Minibinder design against a TerB family protein

The target is a TerB family tellurite resistance protein from Weissella confusa.

Target sequence: MFLNFLNKREQKDFIELVKLSFEHSSPMNEQEERFMNALRVETELQKYEFKDVPYEELIMHFQSSTKKVKRAIFIELAGVADADEVVDDAEEDWLMTVGTDLGFRDLEMKRMLNWMTDFNDLLDEGYDMIER

Starting binder sequence: HDDDDDDFDIEDLLAEFISAAKSAPTGSSYEDKKIVSIFDRLVDKRADLLQNDDDDDEKQEFQFQLSIIRNLFMKFIKKRRR

Structure prediction before any mutation:
Amino acid sequence: MFLNFLNKREQKDFIELVKLSFEHSSPMNEQEERFMNALRVETELQKYEFKDVPYEELIMHFQSSTKKVKRAIFIELAGVADADEVVDDAEEDWLMTVGTDLGFRDLEMKRMLNWMTDFNDLLDEGYDMIER
Amino acid sequence: HDDDDDDFDIEDLLAEFISAAKSAPTGSSYEDKKIVSIFDRLVDKRADLLQNDDDDDEKQEFQFQLSIIRNLFMKFIKKRRR
Repeated sequence: MFLNFLNKREQKDFIELVKLSFEHSSPMNEQEERFMNALRVETELQKYEFKDVPYEELIMHFQSSTKKVKRAIFIELAGVADADEVVDDAEEDWLMTVGTDLGFRDLEMKRMLNWMTDFNDLLDEGYDMIER
Repeated sequence: HDDDDDDFDIEDLLAEFISAAKSAPTGSSYEDKKIVSIFDRLVDKRADLLQNDDDDDEKQEFQFQLSIIRNLFMKFIKKRRR
């Protein structure tokens, strides 16, 4: 839960960015729309209407954000891309492009992506132990 | 709400979601619809809790729970895409 590091404008821009992530190669499917709705509930943006902000404009908006906020954005995007440990090349390329445009070096981005993968693995392991 | 002790009902729904998402056979339309239905209920419940709560610490807890729920749902979605 890192979206609380973002202010309201940054949360709106983040949600627009996630929409672009889902629509990278095809329109959002029904389950991606459900995920998007959960994000809107989490950030209390259920009434926010998508402006379909272009990618370059979103990146420009984030240039004024703190480094802490940019890290939160990248880690949250990594969770969207790597939820099941399998990130296809297109999803990883897009994620690394976003991270580079936010000002991160490759090593920093790899560390944040690995952290999210490890976090999801620990969640799986914890639930596996309970359900045994 | 008449029988809504939110903490208890929320934990029951969450446990059911986790169990179903981890154990459901791939390709079962019935189990997939059940999992999606539970997810929608969990999200709707969190929306109600956030709307009706003025305590920032409690709201942050609901938001954290929702972030875990949506991460697990994304894993479910991606497993079905393979």

All structures and effects described here are computed predictions of the binding interface, not measurements.

Step 1. The binder changes are A47->H, Q63->E and F73->I. Predicted affinity decreases sharply from the starting design, which remains the incumbent. Originally, A47 packs against target V41, Q63 hydrogen-bonds to target N4 and the E42 backbone, and F73 rests on target Q31 and R34. The variant has no reliable pose. An acid beside target E42 is plausibly repelled, though any of the changes could contribute.

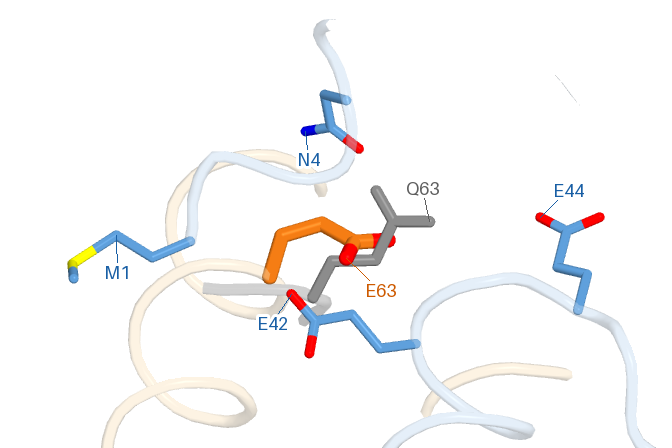
Binder Q63->E near target M1, N4, E42 and E44, with the old side chain gray, the new one orange and target residues blue. The close-ups each come from a single predicted structure, whose polar contacts are dashed; a bond that most other predictions lack is treated as absent in the text.

Step 2. With K22->H, A47->M and Q63->L, predicted affinity decreases, and the incumbent stays. H22 replaces a salt bridge to target D128 with a hydrogen bond and packing. L63 still touches target E42 but cannot make glutamine's hydrogen bonds. M47 reaches target Q46, while binder L50 loses target V41. The added packing apparently does not repay these losses.

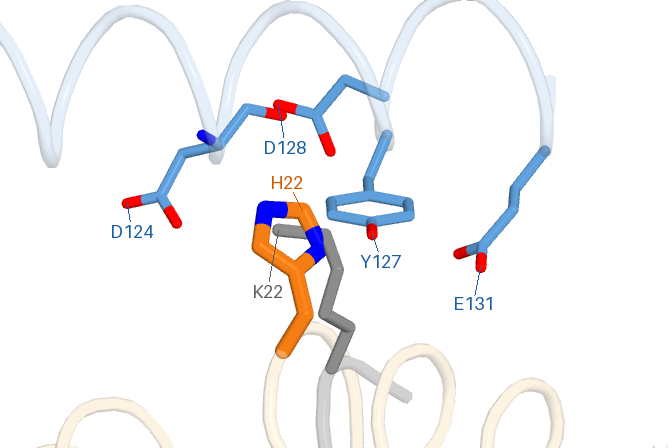
Binder K22->H near target D124, Y127, D128 and E131.

Step 3. V36->I, K59->E and R70->K bring a large decrease in predicted affinity and are dropped. I36 adds contact with target Q31, and K70 preserves arginine's packing on target F35 and L39 and its salt bridges to E42 and E76. Position 59 goes from pairing with target E44 to facing it with a like charge, the likeliest cause.

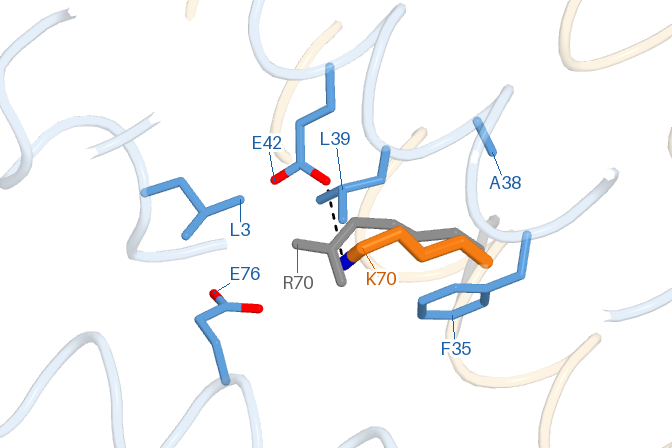
Binder R70->K among target F35, L39, E42 and E76.

Step 4. The changes are Q63->R, I68->E and R70->F. Predicted affinity decreases steeply, so the incumbent holds. No trustworthy pose emerges. Besides replacing the hydrogen-bonding Q63, the variant puts an acid where I68 meets hydrophobic target F119 and L123, and removes the charge that pairs with target E42 and E76. Either could be costly.

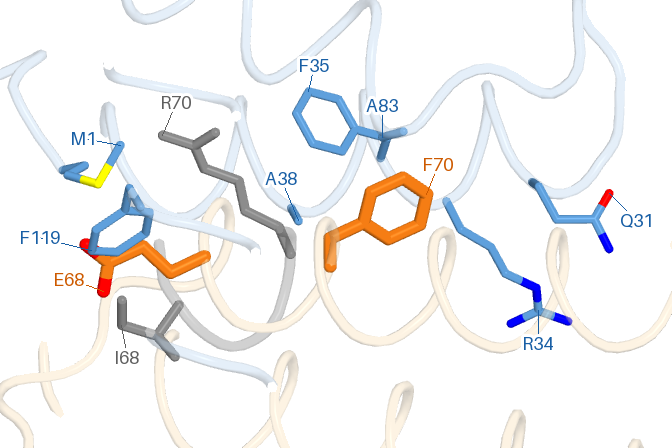
Binder R70->F and I68->E, with target residues including F35, A38 and F119.

Step 5. With I18->R, S19->K and K59->R, predicted affinity increases, and this variant becomes the incumbent. R18 packs on target Y127 as isoleucine did, K19 only grazes target E131 as serine did, and R59 keeps the salt bridge to target E44. Binder K75 gains contact with target D84. These small differences explain little, although extra positive charge may suit the acidic target surface near helix 1 of the binder.

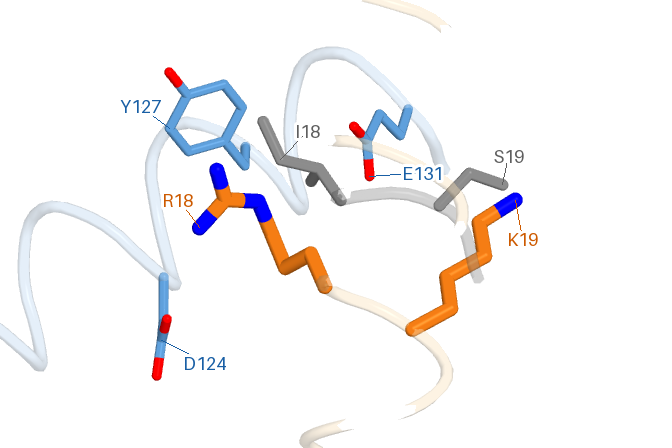
Binder I18->R and S19->K near target D124, Y127 and E131.

Step 6. I68->V, R70->V and K75->R produce a large decrease in predicted affinity and are set aside. The pose is uncertain. In the incumbent, K75 pairs with target E85 and D124, which arginine could in principle also do. The valines are more suspect: one shortens the side chain facing target F119 and L123, and the other cannot pair with target E42 or E76.

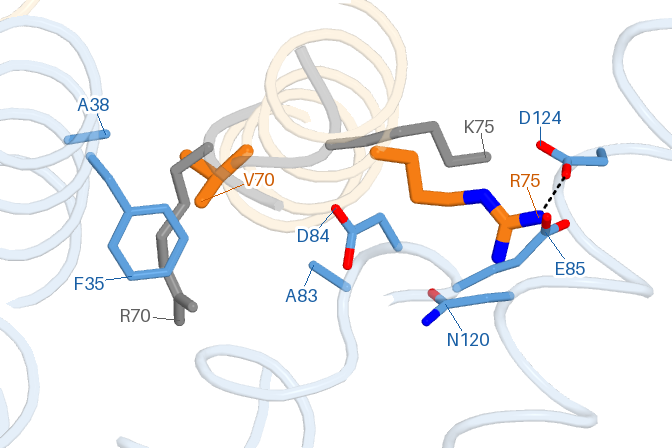
Binder K75->R and R70->V, with target F35, A38, D84, E85 and D124.

Step 7. After K22->E, R70->L and N71->R, predicted affinity decreases greatly, leaving the incumbent in place. The complex cannot be modelled reliably. E22 reverses the charge that pairs with target D128, and L70 offers grease without charge. N71 only brushes target F35, G79 and A83, and an arginine there evidently does not compensate.

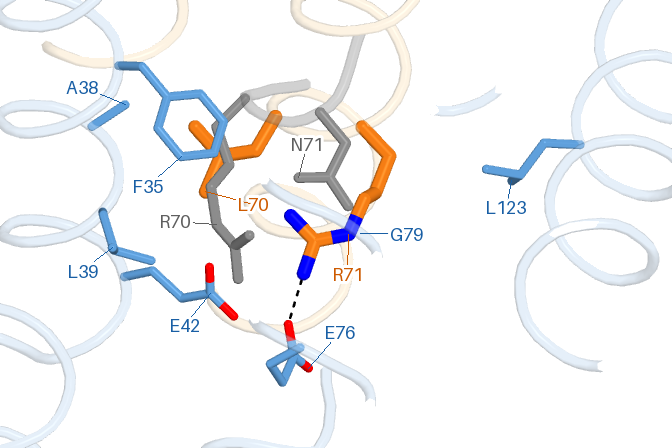
Binder R70->L and N71->R near target F35, E42, E76 and G79.

Step 8. The variant carries L66->N, R70->Y and I77->A. Predicted affinity decreases by a wide margin, and none is kept. With no dependable pose, the explanation rests on the old contacts. Polar asparagine replaces the leucine against target V41 and E42, alanine shortens the side chain on target Q31, and tyrosine cannot form R70's salt bridges.

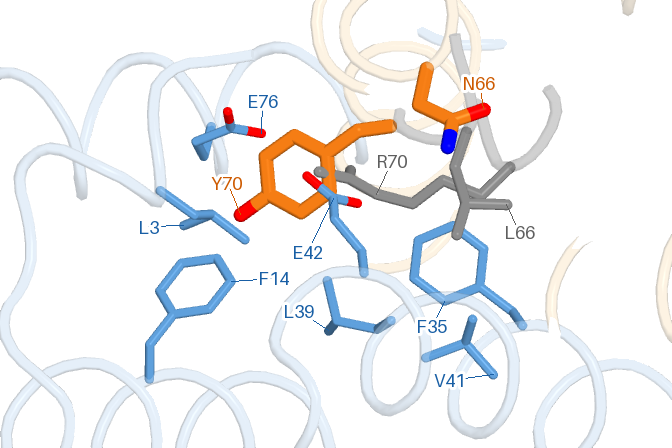
Binder R70->Y and L66->N, laid onto the earlier design's pose, near target F35, L39, V41, E42 and E76.

Step 9. V36->A, D40->N and L50->R give a large decrease in predicted affinity, so the incumbent stands. A36 still touches target R34, but neutral N40 loses the salt bridge to it. R50 trades packing on target V41 for a salt bridge to E44, and binder A47 also leaves V41. Binder R18 gains bonds to target D124, yet the weakened hold of helix 2 seems to matter more.

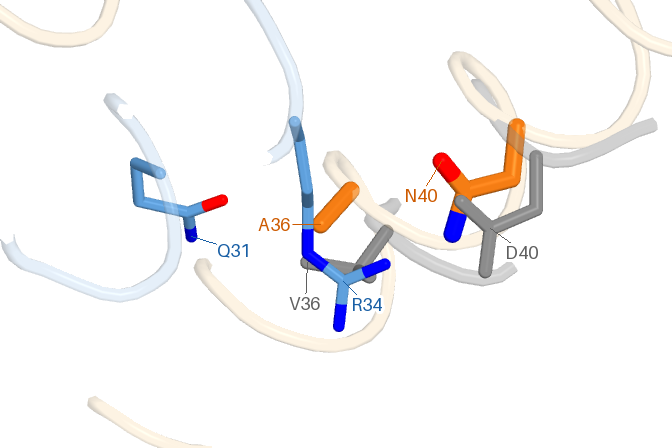
Binder V36->A and D40->N beside target Q31 and R34.

Step 10. With A15->P, Q63->K and R81->K, predicted affinity increases, making this the new incumbent. P15 packs against target E131, which alanine scarcely reached. K63 gives up glutamine's hydrogen bonds but stays against target E42 and forms a salt bridge to E44. K81 retains the pairing with target E32, and binder K22 gains contact with target D124. The new charge pair is a plausible benefit, though it is not tested alone.

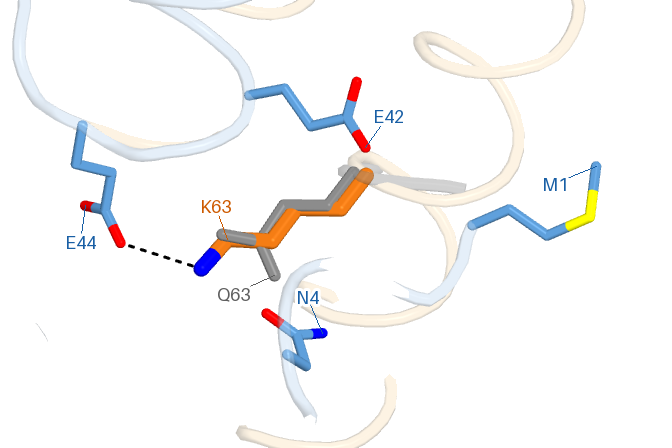
Binder Q63->K near target M1, N4, E42 and E44.

Step 11. R70->K, L72->M and K79->M lead to a sharp decrease in predicted affinity and are not carried forward. K70 keeps arginine's partners. M72 packs on target Y127, where leucine only skimmed D124, and M79 loses lysine's contact with target E85. Binder R18 gains salt bridges to target D124 and D128. Losing a positive charge beside E85 may hurt, but the contacts do not account for so large a drop.

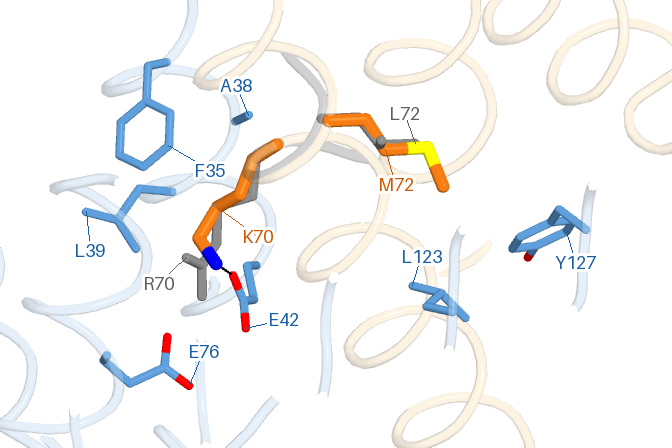
Binder R70->K and L72->M, with target F35, E42, E76, L123 and Y127.

Step 12. The changes are V36->A, I38->L and I69->V. Predicted affinity decreases, and the incumbent is retained. A36 remains against target R34, and positions 38 and 69 make no lasting target contact before or after. Binder R18 gains bonds to target D124, while binder K78 loses its hydrogen bond to the target V80 backbone. Altered packing within the binder may be responsible, but the contacts leave this open.

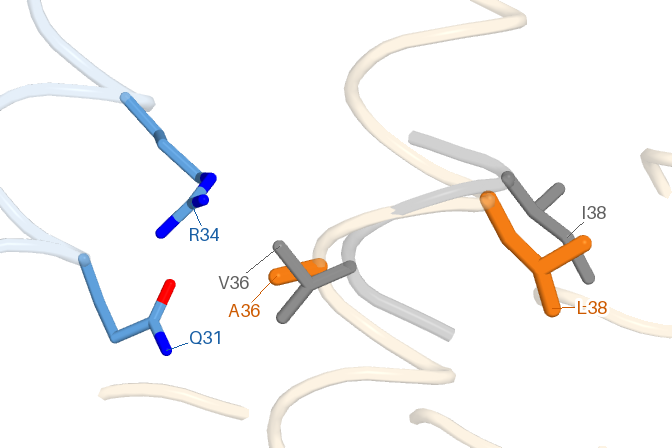
Binder V36->A and I38->L, with target Q31 and R34.

Step 13. With V36->A, R70->Q and F73->H, predicted affinity decreases strongly, and the variant is discarded. A36 again touches target R34. Q70 packs on target F35 and A38 and hydrogen-bonds to E42, but the salt bridges and the L39 contact are gone. H73 keeps target Q31 and loses R34, while binder M74 loses target F22. A neutral hydrogen bond appears to be a poor substitute for charge at position 70.

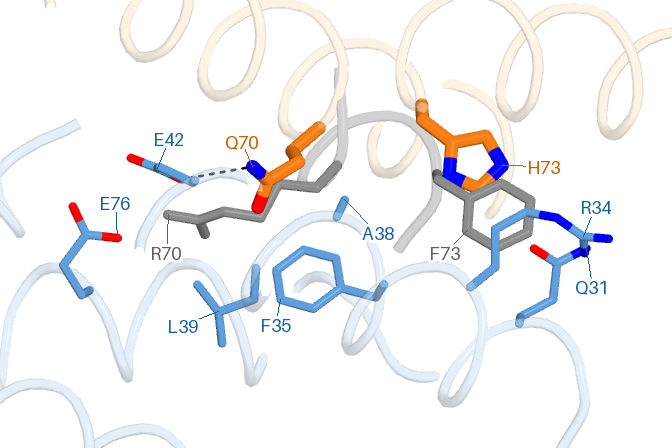
Binder R70->Q and F73->H near target Q31, R34, F35, E42 and E76.

Step 14. R70->Y, F73->E and K78->E cause a large decrease in predicted affinity, and the incumbent is unchanged. The pose is unresolved. Position 70 loses its charge, and position 73 loses the ring that lies on target Q31 and R34. K78 hydrogen-bonds to the target V80 and A81 backbone and pairs with E91, a setting that would be expected to repel glutamate.

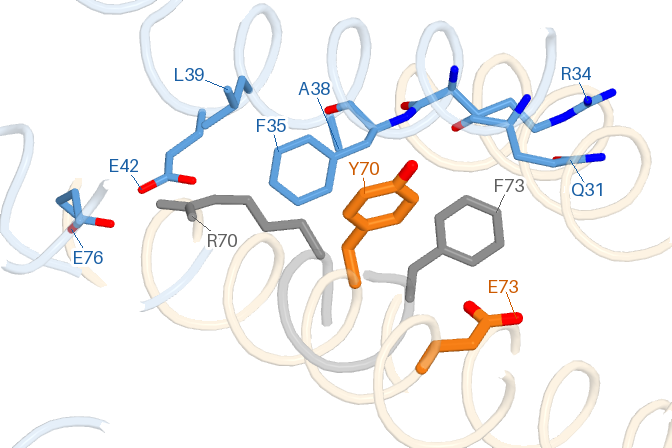
Binder R70->Y and F73->E, laid onto the earlier design's pose, near target Q31, R34, F35, E42 and E76.

Step 15. With R41->Q, D54->T and R70->K, predicted affinity is essentially unchanged, and the incumbent stays. Binder positions 41 and 54 have no persistent target contact in either form. K70 again packs on target F35 and L39 and pairs with E42 and E76. Lysine thus appears tolerated, which points to the accompanying changes as the problem in steps 3 and 11.

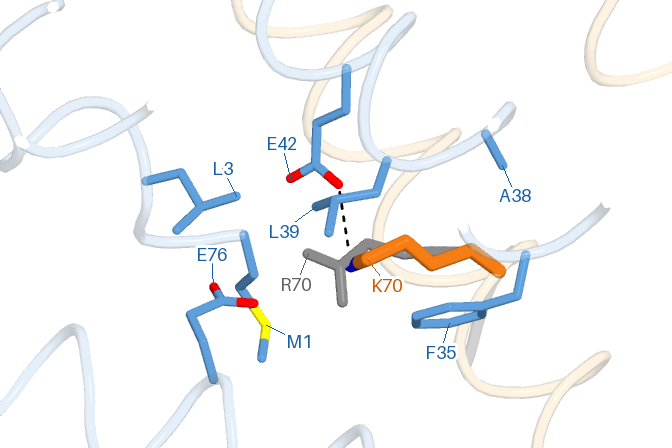
Binder R70->K, with target F35, A38, L39, E42 and E76.

Step 16. R18->A, L50->Q and F64->D result in a steep decrease in predicted affinity and are rejected. A18 still touches target Y127 but loses the salt bridge that R18 makes to E131 in this incumbent. Q50 and D64 only graze target V41 and M1, where leucine and phenylalanine packed, and binder I68 loses target F119. Lost hydrophobic contact and lost charge probably both contribute.

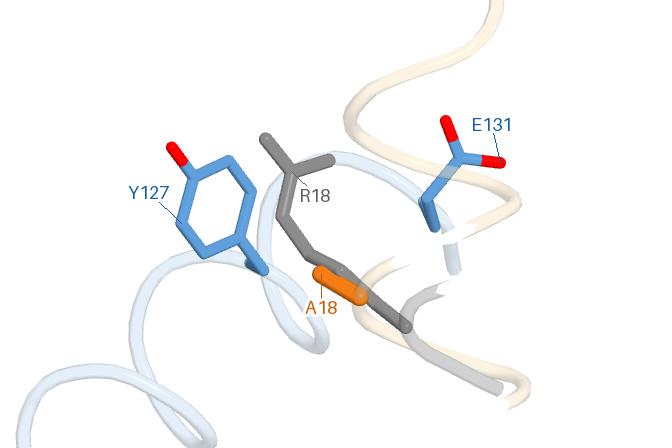
Binder R18->A near target Y127 and E131.

The best design is the incumbent from step 10, carrying A15->P, I18->R, S19->K, K59->R, Q63->K and R81->K. Its predicted affinity increases greatly over the start, and its interface is modelled with confidence.

Final binder sequence: HDDDDDDFDIEDLLPEFRKAAKSAPTGSSYEDKKIVSIFDRLVDKRADLLQNDDDDDERQEFKFQLSIIRNLFMKFIKKRKR

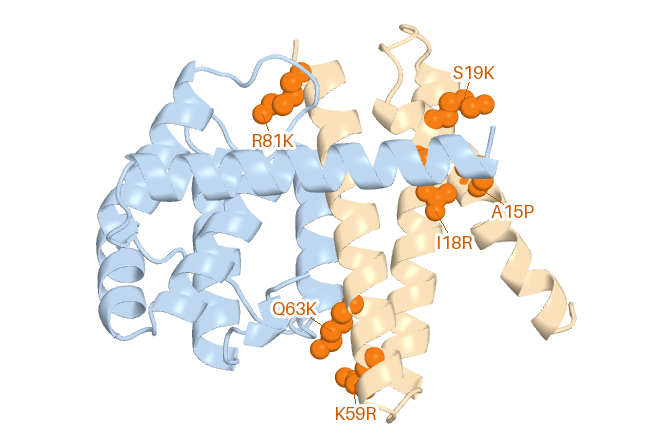
The final complex, with the target pale blue, the binder pale orange and side chains that differ from the start as orange spheres.

The predictions favor a binder that combines long, positively charged side chains with hydrophobic packing, mainly along helix 3. Position 70 shows this best: arginine or lysine lays its carbon chain on target F35 and L39 and its charge between E42 and E76. Every variant with a neutral residue there has a large decrease in predicted affinity, though always alongside other changes. The best design also sets binder R59 and K63 against target E44, R18 against E131, K22 against D128, K75 against D124, K78 against E91, K79 against E85 and K81 against E32. Target R34 calls for the opposite charge, supplied by binder D40, with V36, F39 and F73 packed around it.

Among the nonpolar contacts, the predictions favor keeping binder V43, A47, L50 and L66 on target V41, F64 on M1, I68 on F119 and L123, and M74 on F22, F35 and V80. They disfavor acids at binder positions 22, 59, 63 and 78, neutral residues in place of salt-bridging ones, and polar side chains at 50, 64, 66 and 68. Since the changes come in groups, these individual preferences remain inferences.